Designing a minibinder against a loop surface of a RidA family protein

How can a helical binder grip a surface made of loops? This site on a RidA family protein mixes nonpolar prolines, alanines, valine and leucines with charged side chains and exposed backbone groups. A binder has to cover the greasy parts without leaving polar atoms stripped of water and short of partners.

Target sequence: MNQSTTTETANLIEVRTEDAPAPVGPYSQAIRIHPGQGEASGGLVFVSGQIPLDPKTAKLVVGEIEDETRQVLANLKAVLEASGASLASVVKATVYLTDMSLFPRVNAIYAEAFDSDPAPARATVEVSALPLGAHVEIDAIARC

Starting binder, 84 residues: DRLERFERAYRDLVRAARRVAGDEGFERYRRYYEFLRRAALNALRDIDEAARAGDEERLRRARDFAADVYGSLLSLYLEQRRRR

Modelled complex:
Amino acid sequence: MNQSTTTETANLIEVRTEDAPAPVGPYSQAIRIHPGQGEASGGLVFVSGQIPLDPKTAKLVVGEIEDETRQVLANLKAVLEASGASLASVVKATVYLTDMSLFPRVNAIYAEAFDSDPAPARATVEVSALPLGAHVEIDAIARC
Amino acid sequence: DRLERFERAYRDLVRAARRVAGDEGFERYRRYYEFLRRAALNALRDIDEAARAGDEERLRRARDFAADVYGSLLSLYLEQRRRR
């Protein structure tokens, strides 16, 4: 017996938006994946780490850590919304800092953005450097 | 002078992109090209500044970033060419 089968596979959809910095390197702003065929299936979106680049000028925000954090969250929000997600649908976030002493100030802005119940799972880590000398980066996984 | 060489190469790239994608097709991605152009110019100025300061770590980072920006510009053009 000769059988031809069609196998359903997870769809990987590249997310693109002009409201966040274009990718600078071999990566996507986000990848959306869902387990089935068609748009009716729920899914997850994986958002690349956002640094405080201004999508209009391509420069890092100059200012206090609060200014950096607000730009990071604005970029993250723009990519999430282009993905069919939102800050409220984030289930995991990772915060990368070059100086852990900045955490309380970053966390205050973060808490305003991620005020859902339950709050997302989170990791916060100190790293030796971030791209272009940024002090904060945030990535996210969200439902869409 | 390195900025001028980039600007000429960039104009040639955009002209080629308009030829392969048409004006409407190019316009869909125009702001991506513009962001990457600005990012490249920023990186090239940073290379010059880092070299003058003798700041080897900053120079390395600026060169790596410029290379990534150039790669992204090429990838965007190739994607538009393939869609033709």

All structures here are models, and every effect on binding is a computed estimate that no experiment has tested. The binder meets the target through its second and third helices. Substitutions always refer to the binder, and each trial builds on the best design so far, initially the starting sequence.

Trial 1. Q: Binder Arg38 and Asn42 hydrogen-bond to the target backbone at Lys56 and Ala58, respectively, while Phe65 rests against target Val24 and Leu132. What does p.Arg38Ala/p.Asn42Tyr/p.Phe65Met do? A: Predicted binding is far weaker, and no reliable complex emerges. Loss of the backbone bonds may contribute, but the three changes cannot be separated.

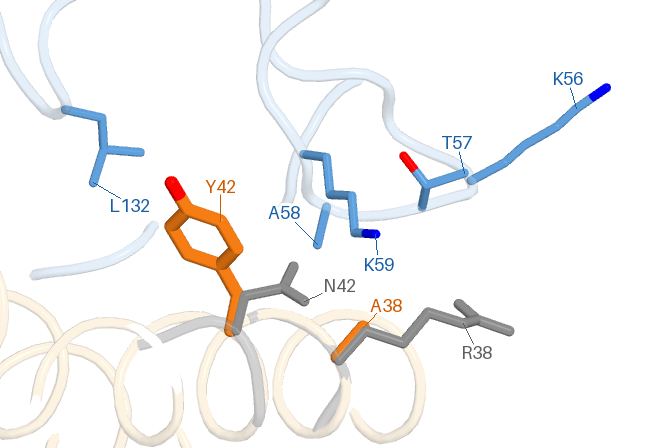
The substitutions p.Asn42Tyr/p.Arg38Ala are laid onto the earlier pose near target Lys56, Ala58 and Lys59, with old side chains gray, new ones orange and target residues blue. Here and below, any dashes link polar atoms that lie close in one sampled model; some don't hold up in repeat predictions, and the text doesn't count them.

Trial 2. Q: What happens when the binder's ring against target Val24 and Leu132 is enlarged by p.Phe65Trp? A: This is expected to enhance affinity, and it is carried forward. Trp65 keeps both partners and also reaches target Leu53, so the broader indole probably covers this hydrophobic patch more fully.

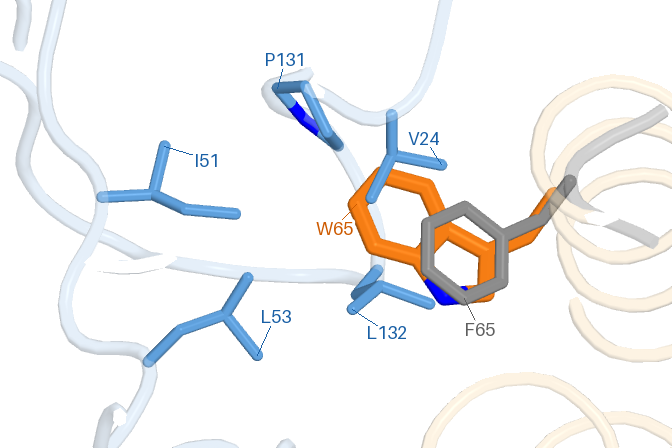
The substitution p.Phe65Trp is shown with target Val24, Leu53 and Leu132.

Trial 3. Q: Binder Tyr32 lies across target Arg16, Thr17, Glu18 and Ala22, hydrogen-bonding to the Thr17 backbone and to target Gln29. How does p.Tyr32Val fare? A: Predicted binding is about unchanged, and the substitution is not kept. Val32 only grazes target Ala22, and binder Tyr29 no longer leans on target Arg16. The contacts do not explain why so much can be lost so cheaply.

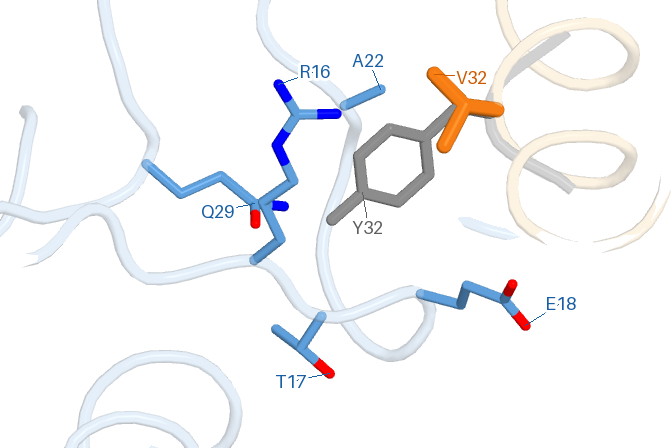
The substitution p.Tyr32Val is shown with target Arg16, Thr17, Glu18, Ala22 and Gln29.

Trial 4. Q: Binder Ala39 brushes target Ala58, Asn42 bonds to the backbone of target Thr57 and Ala58, and Asp68 sits against target Val24 and Gly25. What follows from p.Ala39Met/p.Asn42Tyr/p.Asp68Glu? A: The variant badly underperforms in silico, with no dependable placement on the target. All three side chains grow, so crowding is plausible. Tyr42 recurs from trial 1, again with other changes.

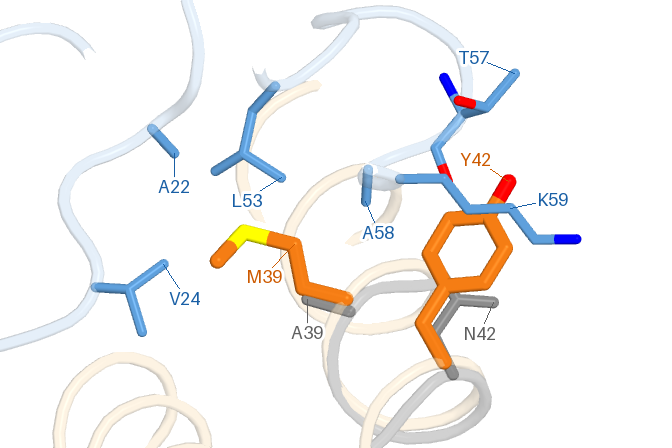
The substitutions p.Asn42Tyr/p.Ala39Met are laid onto the earlier pose near target Val24, Thr57, Ala58 and Lys59.

Trial 5. Q: Binder Arg31 forms a salt bridge with target Glu18. Does p.Arg31Lys make a difference? A: Expected affinity holds about level, and Arg31 stays. Lysine preserves the contact and the salt bridge, suggesting that either positive group can serve.

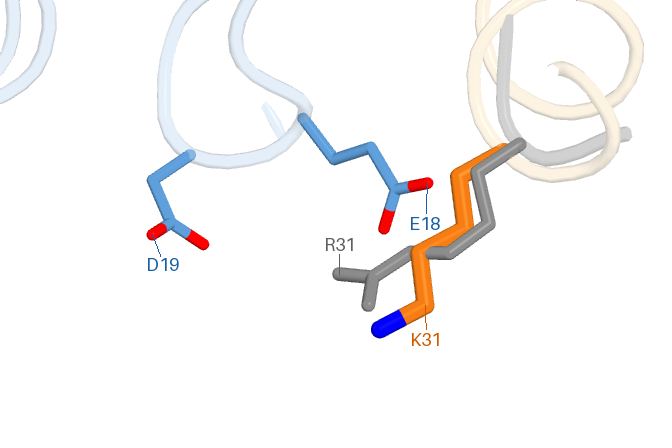
The substitution p.Arg31Lys is shown with target Glu18 and Asp19.

Trial 6. Q: Binder Leu36 skims target Pro23 and Val24, Arg61 skims target Leu130, Leu132 and Gly133, and Asn42 bonds to the Thr57 and Ala58 backbone. What comes of p.Leu36Trp/p.Asn42Gln/p.Arg61Trp? A: It is expected to reduce affinity sharply, and the modeled binding position is uncertain. The indoles may not fit, or the longer glutamine may misplace its amide.

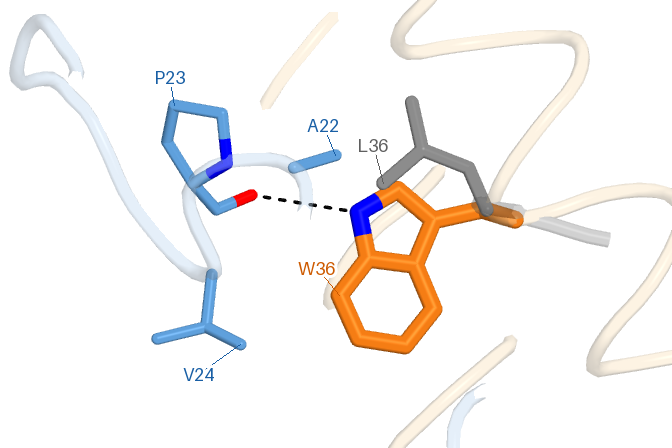
The substitution p.Leu36Trp is shown with target Ala22, Pro23 and Val24.

Trial 7. Q: Binder Phe35 nestles among target Pro21, Ala22, Pro55 and Ala58, between the stretch around Arg16 covered by Tyr32 and the patch around Val24 covered by Trp65. What is the effect of p.Tyr32Val/p.Phe35Arg/p.Trp65Tyr? A: Predicted binding is much weaker, with no convincing complex. Val32 was tolerated alone, which casts suspicion on the charge entering a nonpolar niche at 35, the smaller ring at 65, or the combination.

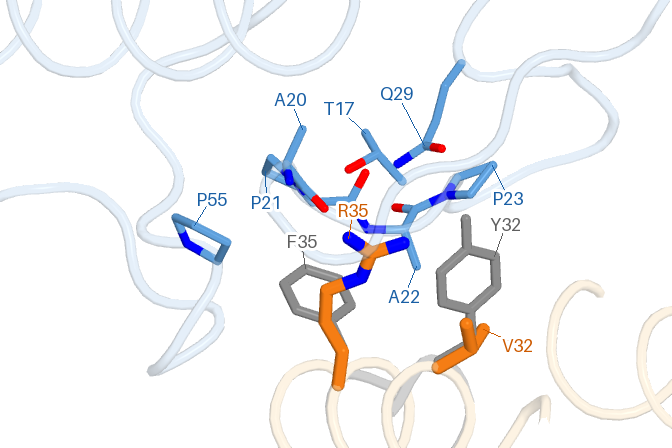
The substitutions p.Phe35Arg/p.Tyr32Val are laid onto the earlier pose near target Thr17, Pro21, Ala22 and Pro55.

Trial 8. Q: Binder Tyr29 touches and hydrogen-bonds to target Arg16, Tyr32 bonds to target Thr17 and Gln29, and Phe35 occupies the proline and alanine niche. How does p.Tyr29Gln/p.Tyr32Phe/p.Phe35Tyr compare? A: It outperforms the best design so far in silico, and all three substitutions are kept. Binder Gln29 still bonds to target Arg16, Phe32 covers the same residues without the hydrogen bonds, and Tyr35 retains the niche. Those bonds seem dispensable, but no new contact explains the gain.

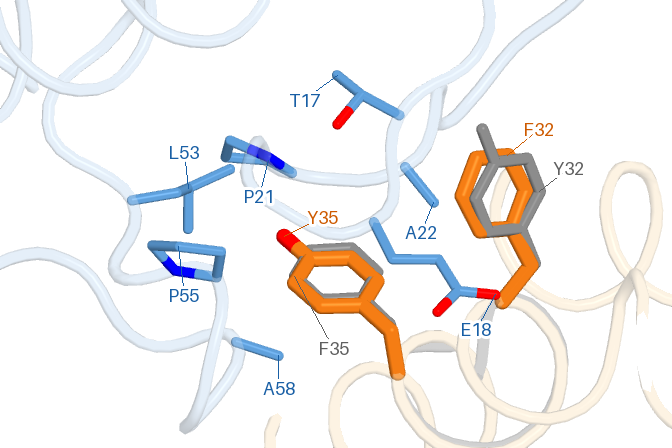
The substitutions p.Phe35Tyr/p.Tyr32Phe are shown with target Thr17, Glu18, Pro21, Ala22, Pro55 and Ala58.

Trial 9. Q: Binder Phe32 now covers target Arg16 through Glu18 and Ala22, Tyr35 the niche, and Trp65 the Val24 patch. What does p.Phe32Val/p.Tyr35Arg/p.Trp65Tyr do here? A: A large loss of affinity is predicted, again without a trustworthy pose. These are the residues introduced in trial 7, and they probably remove too much nonpolar coverage at once.

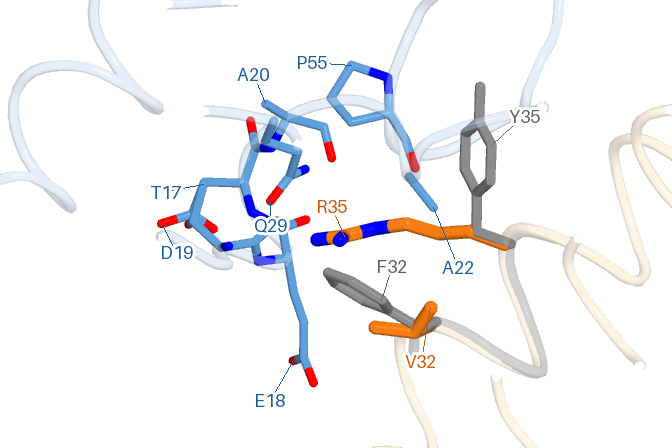
The substitutions p.Tyr35Arg/p.Phe32Val are laid onto the earlier pose near target Thr17, Ala22, Gln29 and Pro55.

Trial 10. Q: Binder Tyr35 sits in its niche, Ala66 has no lasting target partner, and Asp68 touches target Val24. What results from p.Tyr35Phe/p.Ala66Leu/p.Asp68Asn? A: The variant roughly ties in silico and is set aside. Phe35 keeps the same neighbors, Leu66 stays out of contact, and Asn68 adds target Gly25. The ring at 35 appears to matter more than its hydroxyl.

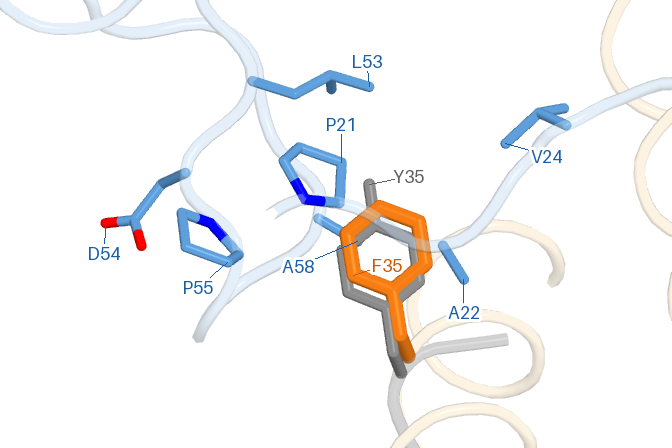
The substitution p.Tyr35Phe is shown with target Pro21, Ala22, Pro55 and Ala58.

Trial 11. Q: Binder Val14 lies in the first helix, off the interface, while Tyr35 fills the niche and Asp68 meets target Val24. What about p.Val14Ile/p.Tyr35Phe/p.Asp68Asn? A: Predicted binding scarcely moves, and nothing is kept. Ile14 makes no regular target contact, Phe35 holds the niche, and Asn68 lightly meets target Val24 and Gly25. Binder Phe32 trades target Glu18 for Pro23, while binder Leu36 and Val69 slip off target Ala22 and Val24, shifts that are apparently tolerated.

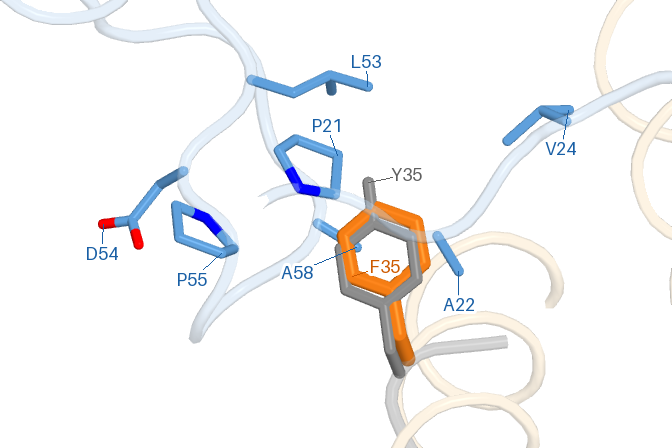
The substitution p.Tyr35Phe is shown with target Pro21, Ala22, Leu53, Pro55 and Ala58.

Trial 12. Q: Binder Ala39 makes only glancing contact with target Ala58. How does p.Ala39Thr behave? A: It is expected to reduce affinity and is dropped. Thr39 grazes target Val24 as well as Ala58 but forms no bond to the target. A branched, polar side chain may suit this nonpolar spot poorly, and threonine also favors helices less than alanine does.

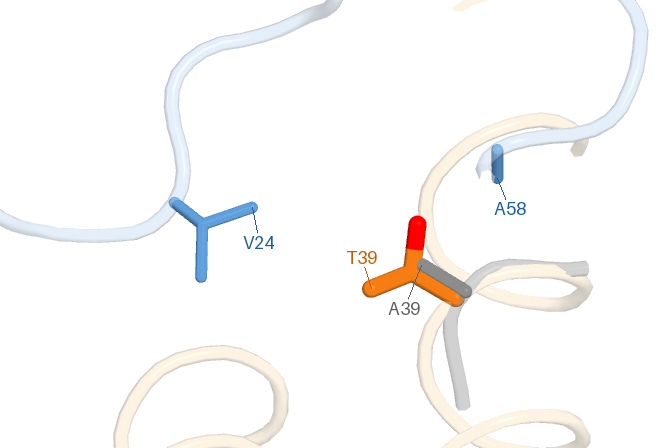
The substitution p.Ala39Thr is shown with target Val24 and Ala58.

Trial 13. Q: Binder Phe32 covers the stretch around target Arg16, Tyr35 the niche, and Trp65 target Val24, Leu53 and Leu132. What happens with p.Phe32Tyr/p.Tyr35Phe/p.Trp65Phe? A: Predicted binding is weaker. Tyr32 regains its bonds to target Thr17 and Gln29 and touches Pro23, and Phe35 keeps the niche, but Phe65 loses target Leu53. Given trial 2, that loss is a likely contributor.

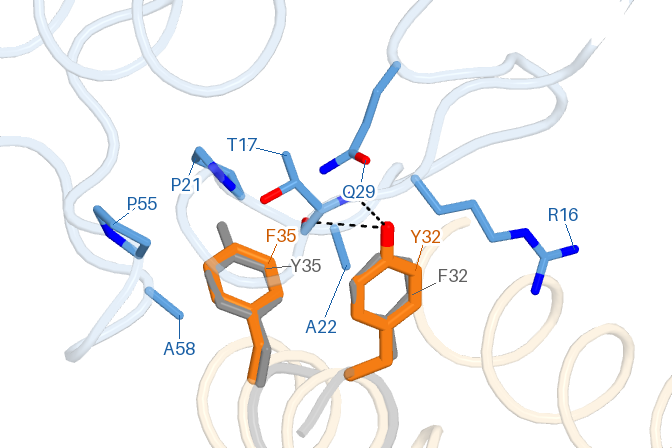
The substitutions p.Phe32Tyr/p.Tyr35Phe are shown with target Arg16, Thr17, Pro21, Ala22, Gln29 and Pro55.

Trial 14. Q: Binder Arg28 brushes target Glu18, binder Gln29 hydrogen-bonds to target Arg16, and Arg31 pairs its charge with Glu18. What does p.Arg28Ile/p.Gln29Leu/p.Arg31His bring? A: The variant outperforms in silico and becomes the best design so far. Ile28 has no persistent target contact, Leu29 lies against target Arg16, and His31 hydrogen-bonds to Glu18. Binder Phe32 shifts from target Thr17 and Glu18 toward Pro23 and Gln29, and Asp68 leaves target Val24. A better seating of the helix may be responsible, though no single substitution can be credited.

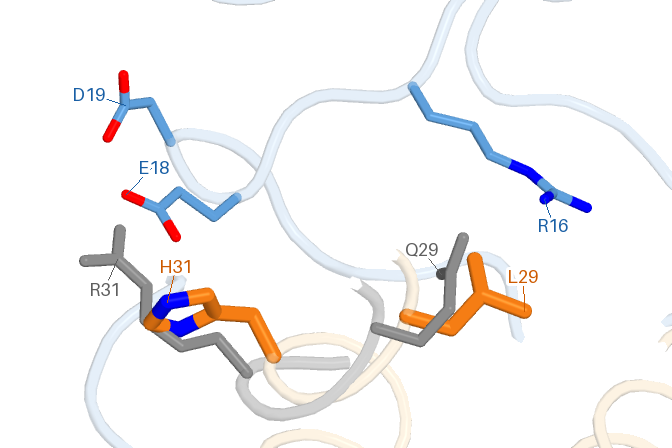
The substitutions p.Arg31His/p.Gln29Leu are shown with target Arg16, Glu18 and Asp19.

Trial 15. Q: Binder His31 bonds to target Glu18, Phe32 spans target Arg16, Ala22, Pro23 and Gln29, and Asn42 bonds to the Thr57 and Ala58 backbone beside Lys59. How does p.His31Asn/p.Phe32Gln/p.Asn42Val fare? A: Predicted binding is far weaker. Asn31 keeps the Glu18 bond, but Gln32 merely brushes Arg16, Val42 retains only Lys59, and binder Leu29 leaves Arg16. The losses at 32 and 42 are the likelier causes.

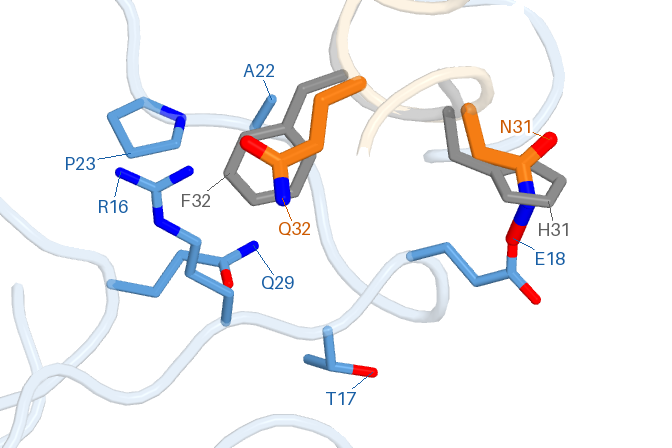
The substitutions p.Phe32Gln/p.His31Asn are shown with target Arg16, Glu18, Ala22, Pro23 and Gln29.

Trial 16. Q: What if the binder's ring spanning target Arg16, Ala22, Pro23 and Gln29 changes alone, through p.Phe32Leu? A: This is expected to reduce affinity greatly. Leu32 reaches only Arg16, which binder Leu29 no longer touches. Since valine was tolerated in trial 3, the need for a ring seems to depend on the surrounding binder residues, which have since changed.

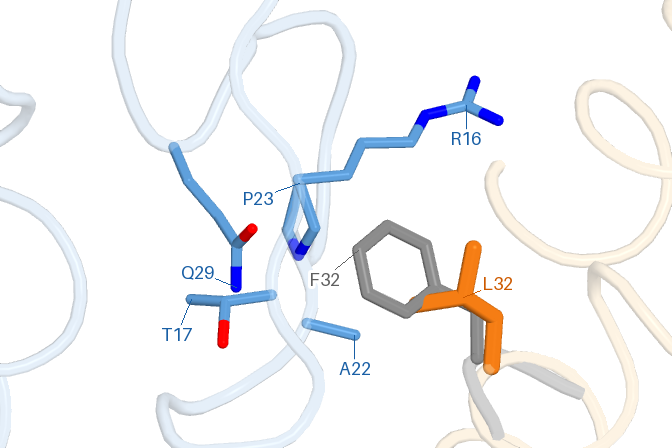
The substitution p.Phe32Leu is shown with target Arg16, Ala22, Pro23 and Gln29.

Trial 17. Q: Binder Phe32 covers that same surface, while Arg38 and Asn42 bond to the target backbone from Lys56 to Ala58. What follows from p.Phe32Trp/p.Arg38Leu/p.Asn42Asp? A: The variant underperforms heavily in silico, and its position cannot be modeled reliably. Leucine and aspartate lack the side-chain hydrogen-bond donors they replace, and the indole may be too large; any of these could contribute.

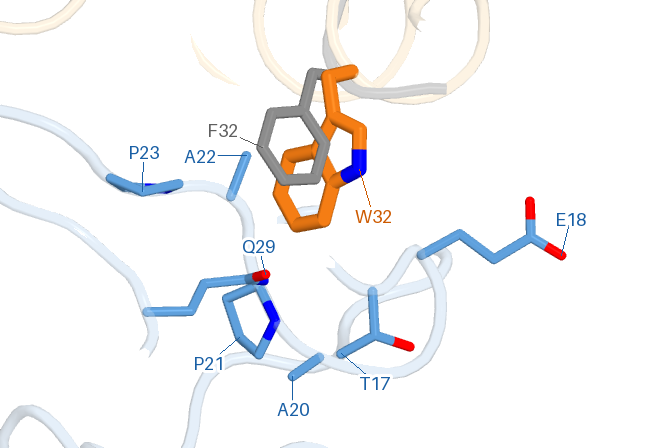
The substitution p.Phe32Trp is laid onto the earlier pose near target Thr17, Ala22, Pro23 and Gln29.

Trial 18. Q: Binder Tyr35 contacts target Pro21, Ala22, Pro55 and Ala58. What does p.Tyr35Val do? A: Predicted binding is much weaker, with no credible pose. Valine is probably too short to bridge the two loops as phenylalanine and tyrosine do.

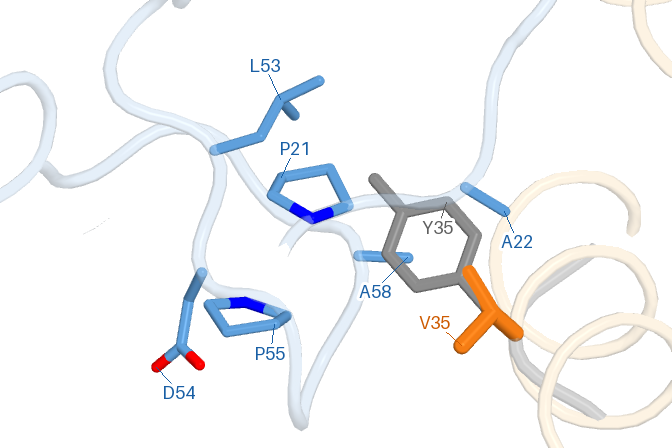
The substitution p.Tyr35Val is shown with target Pro21, Ala22, Pro55 and Ala58.

The overall best is the design from trial 14, which carries p.Arg28Ile/p.Tyr29Leu/p.Arg31His/p.Tyr32Phe/p.Phe35Tyr/p.Phe65Trp relative to the start. Its predicted binding is far stronger, and its interface is modeled with confidence.

Final binder: DRLERFERAYRDLVRAARRVAGDEGFEILRHFYEYLRRAALNALRDIDEAARAGDEERLRRARDWAADVYGSLLSLYLEQRRRR

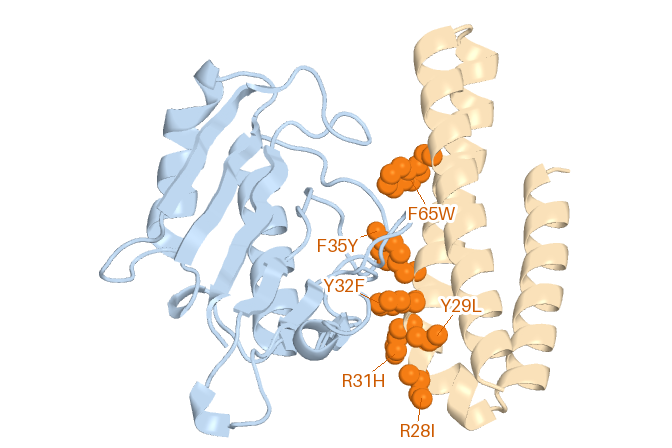
The whole final complex is shown with the target pale blue, the binder pale orange and side chains that differ from the start as orange spheres.

For this target, the predictions favor three aromatic binder residues: tryptophan at 65 over target Val24, Leu53 and Leu132; tyrosine or phenylalanine at 35 among target Pro21, Ala22, Pro55 and Ala58; and, in the final setting, phenylalanine at 32. Nearby, they favor leucine at 29 against target Arg16 together with isoleucine at 28 and histidine at 31, a hydrogen-bonding partner for target Glu18.

Binder Arg38 and Asn42, which bond to the target backbone, look worth preserving, although they were only ever changed alongside other residues. Binder Val69 against target Val24, Ser72 bonded to the Gly25 backbone and Glu79 paired with Arg16 complete the interface but were never varied. The predictions argue against shrinking the rings at 35 and 65, swapping the final Phe32 for leucine, and replacing the small Ala39 with threonine.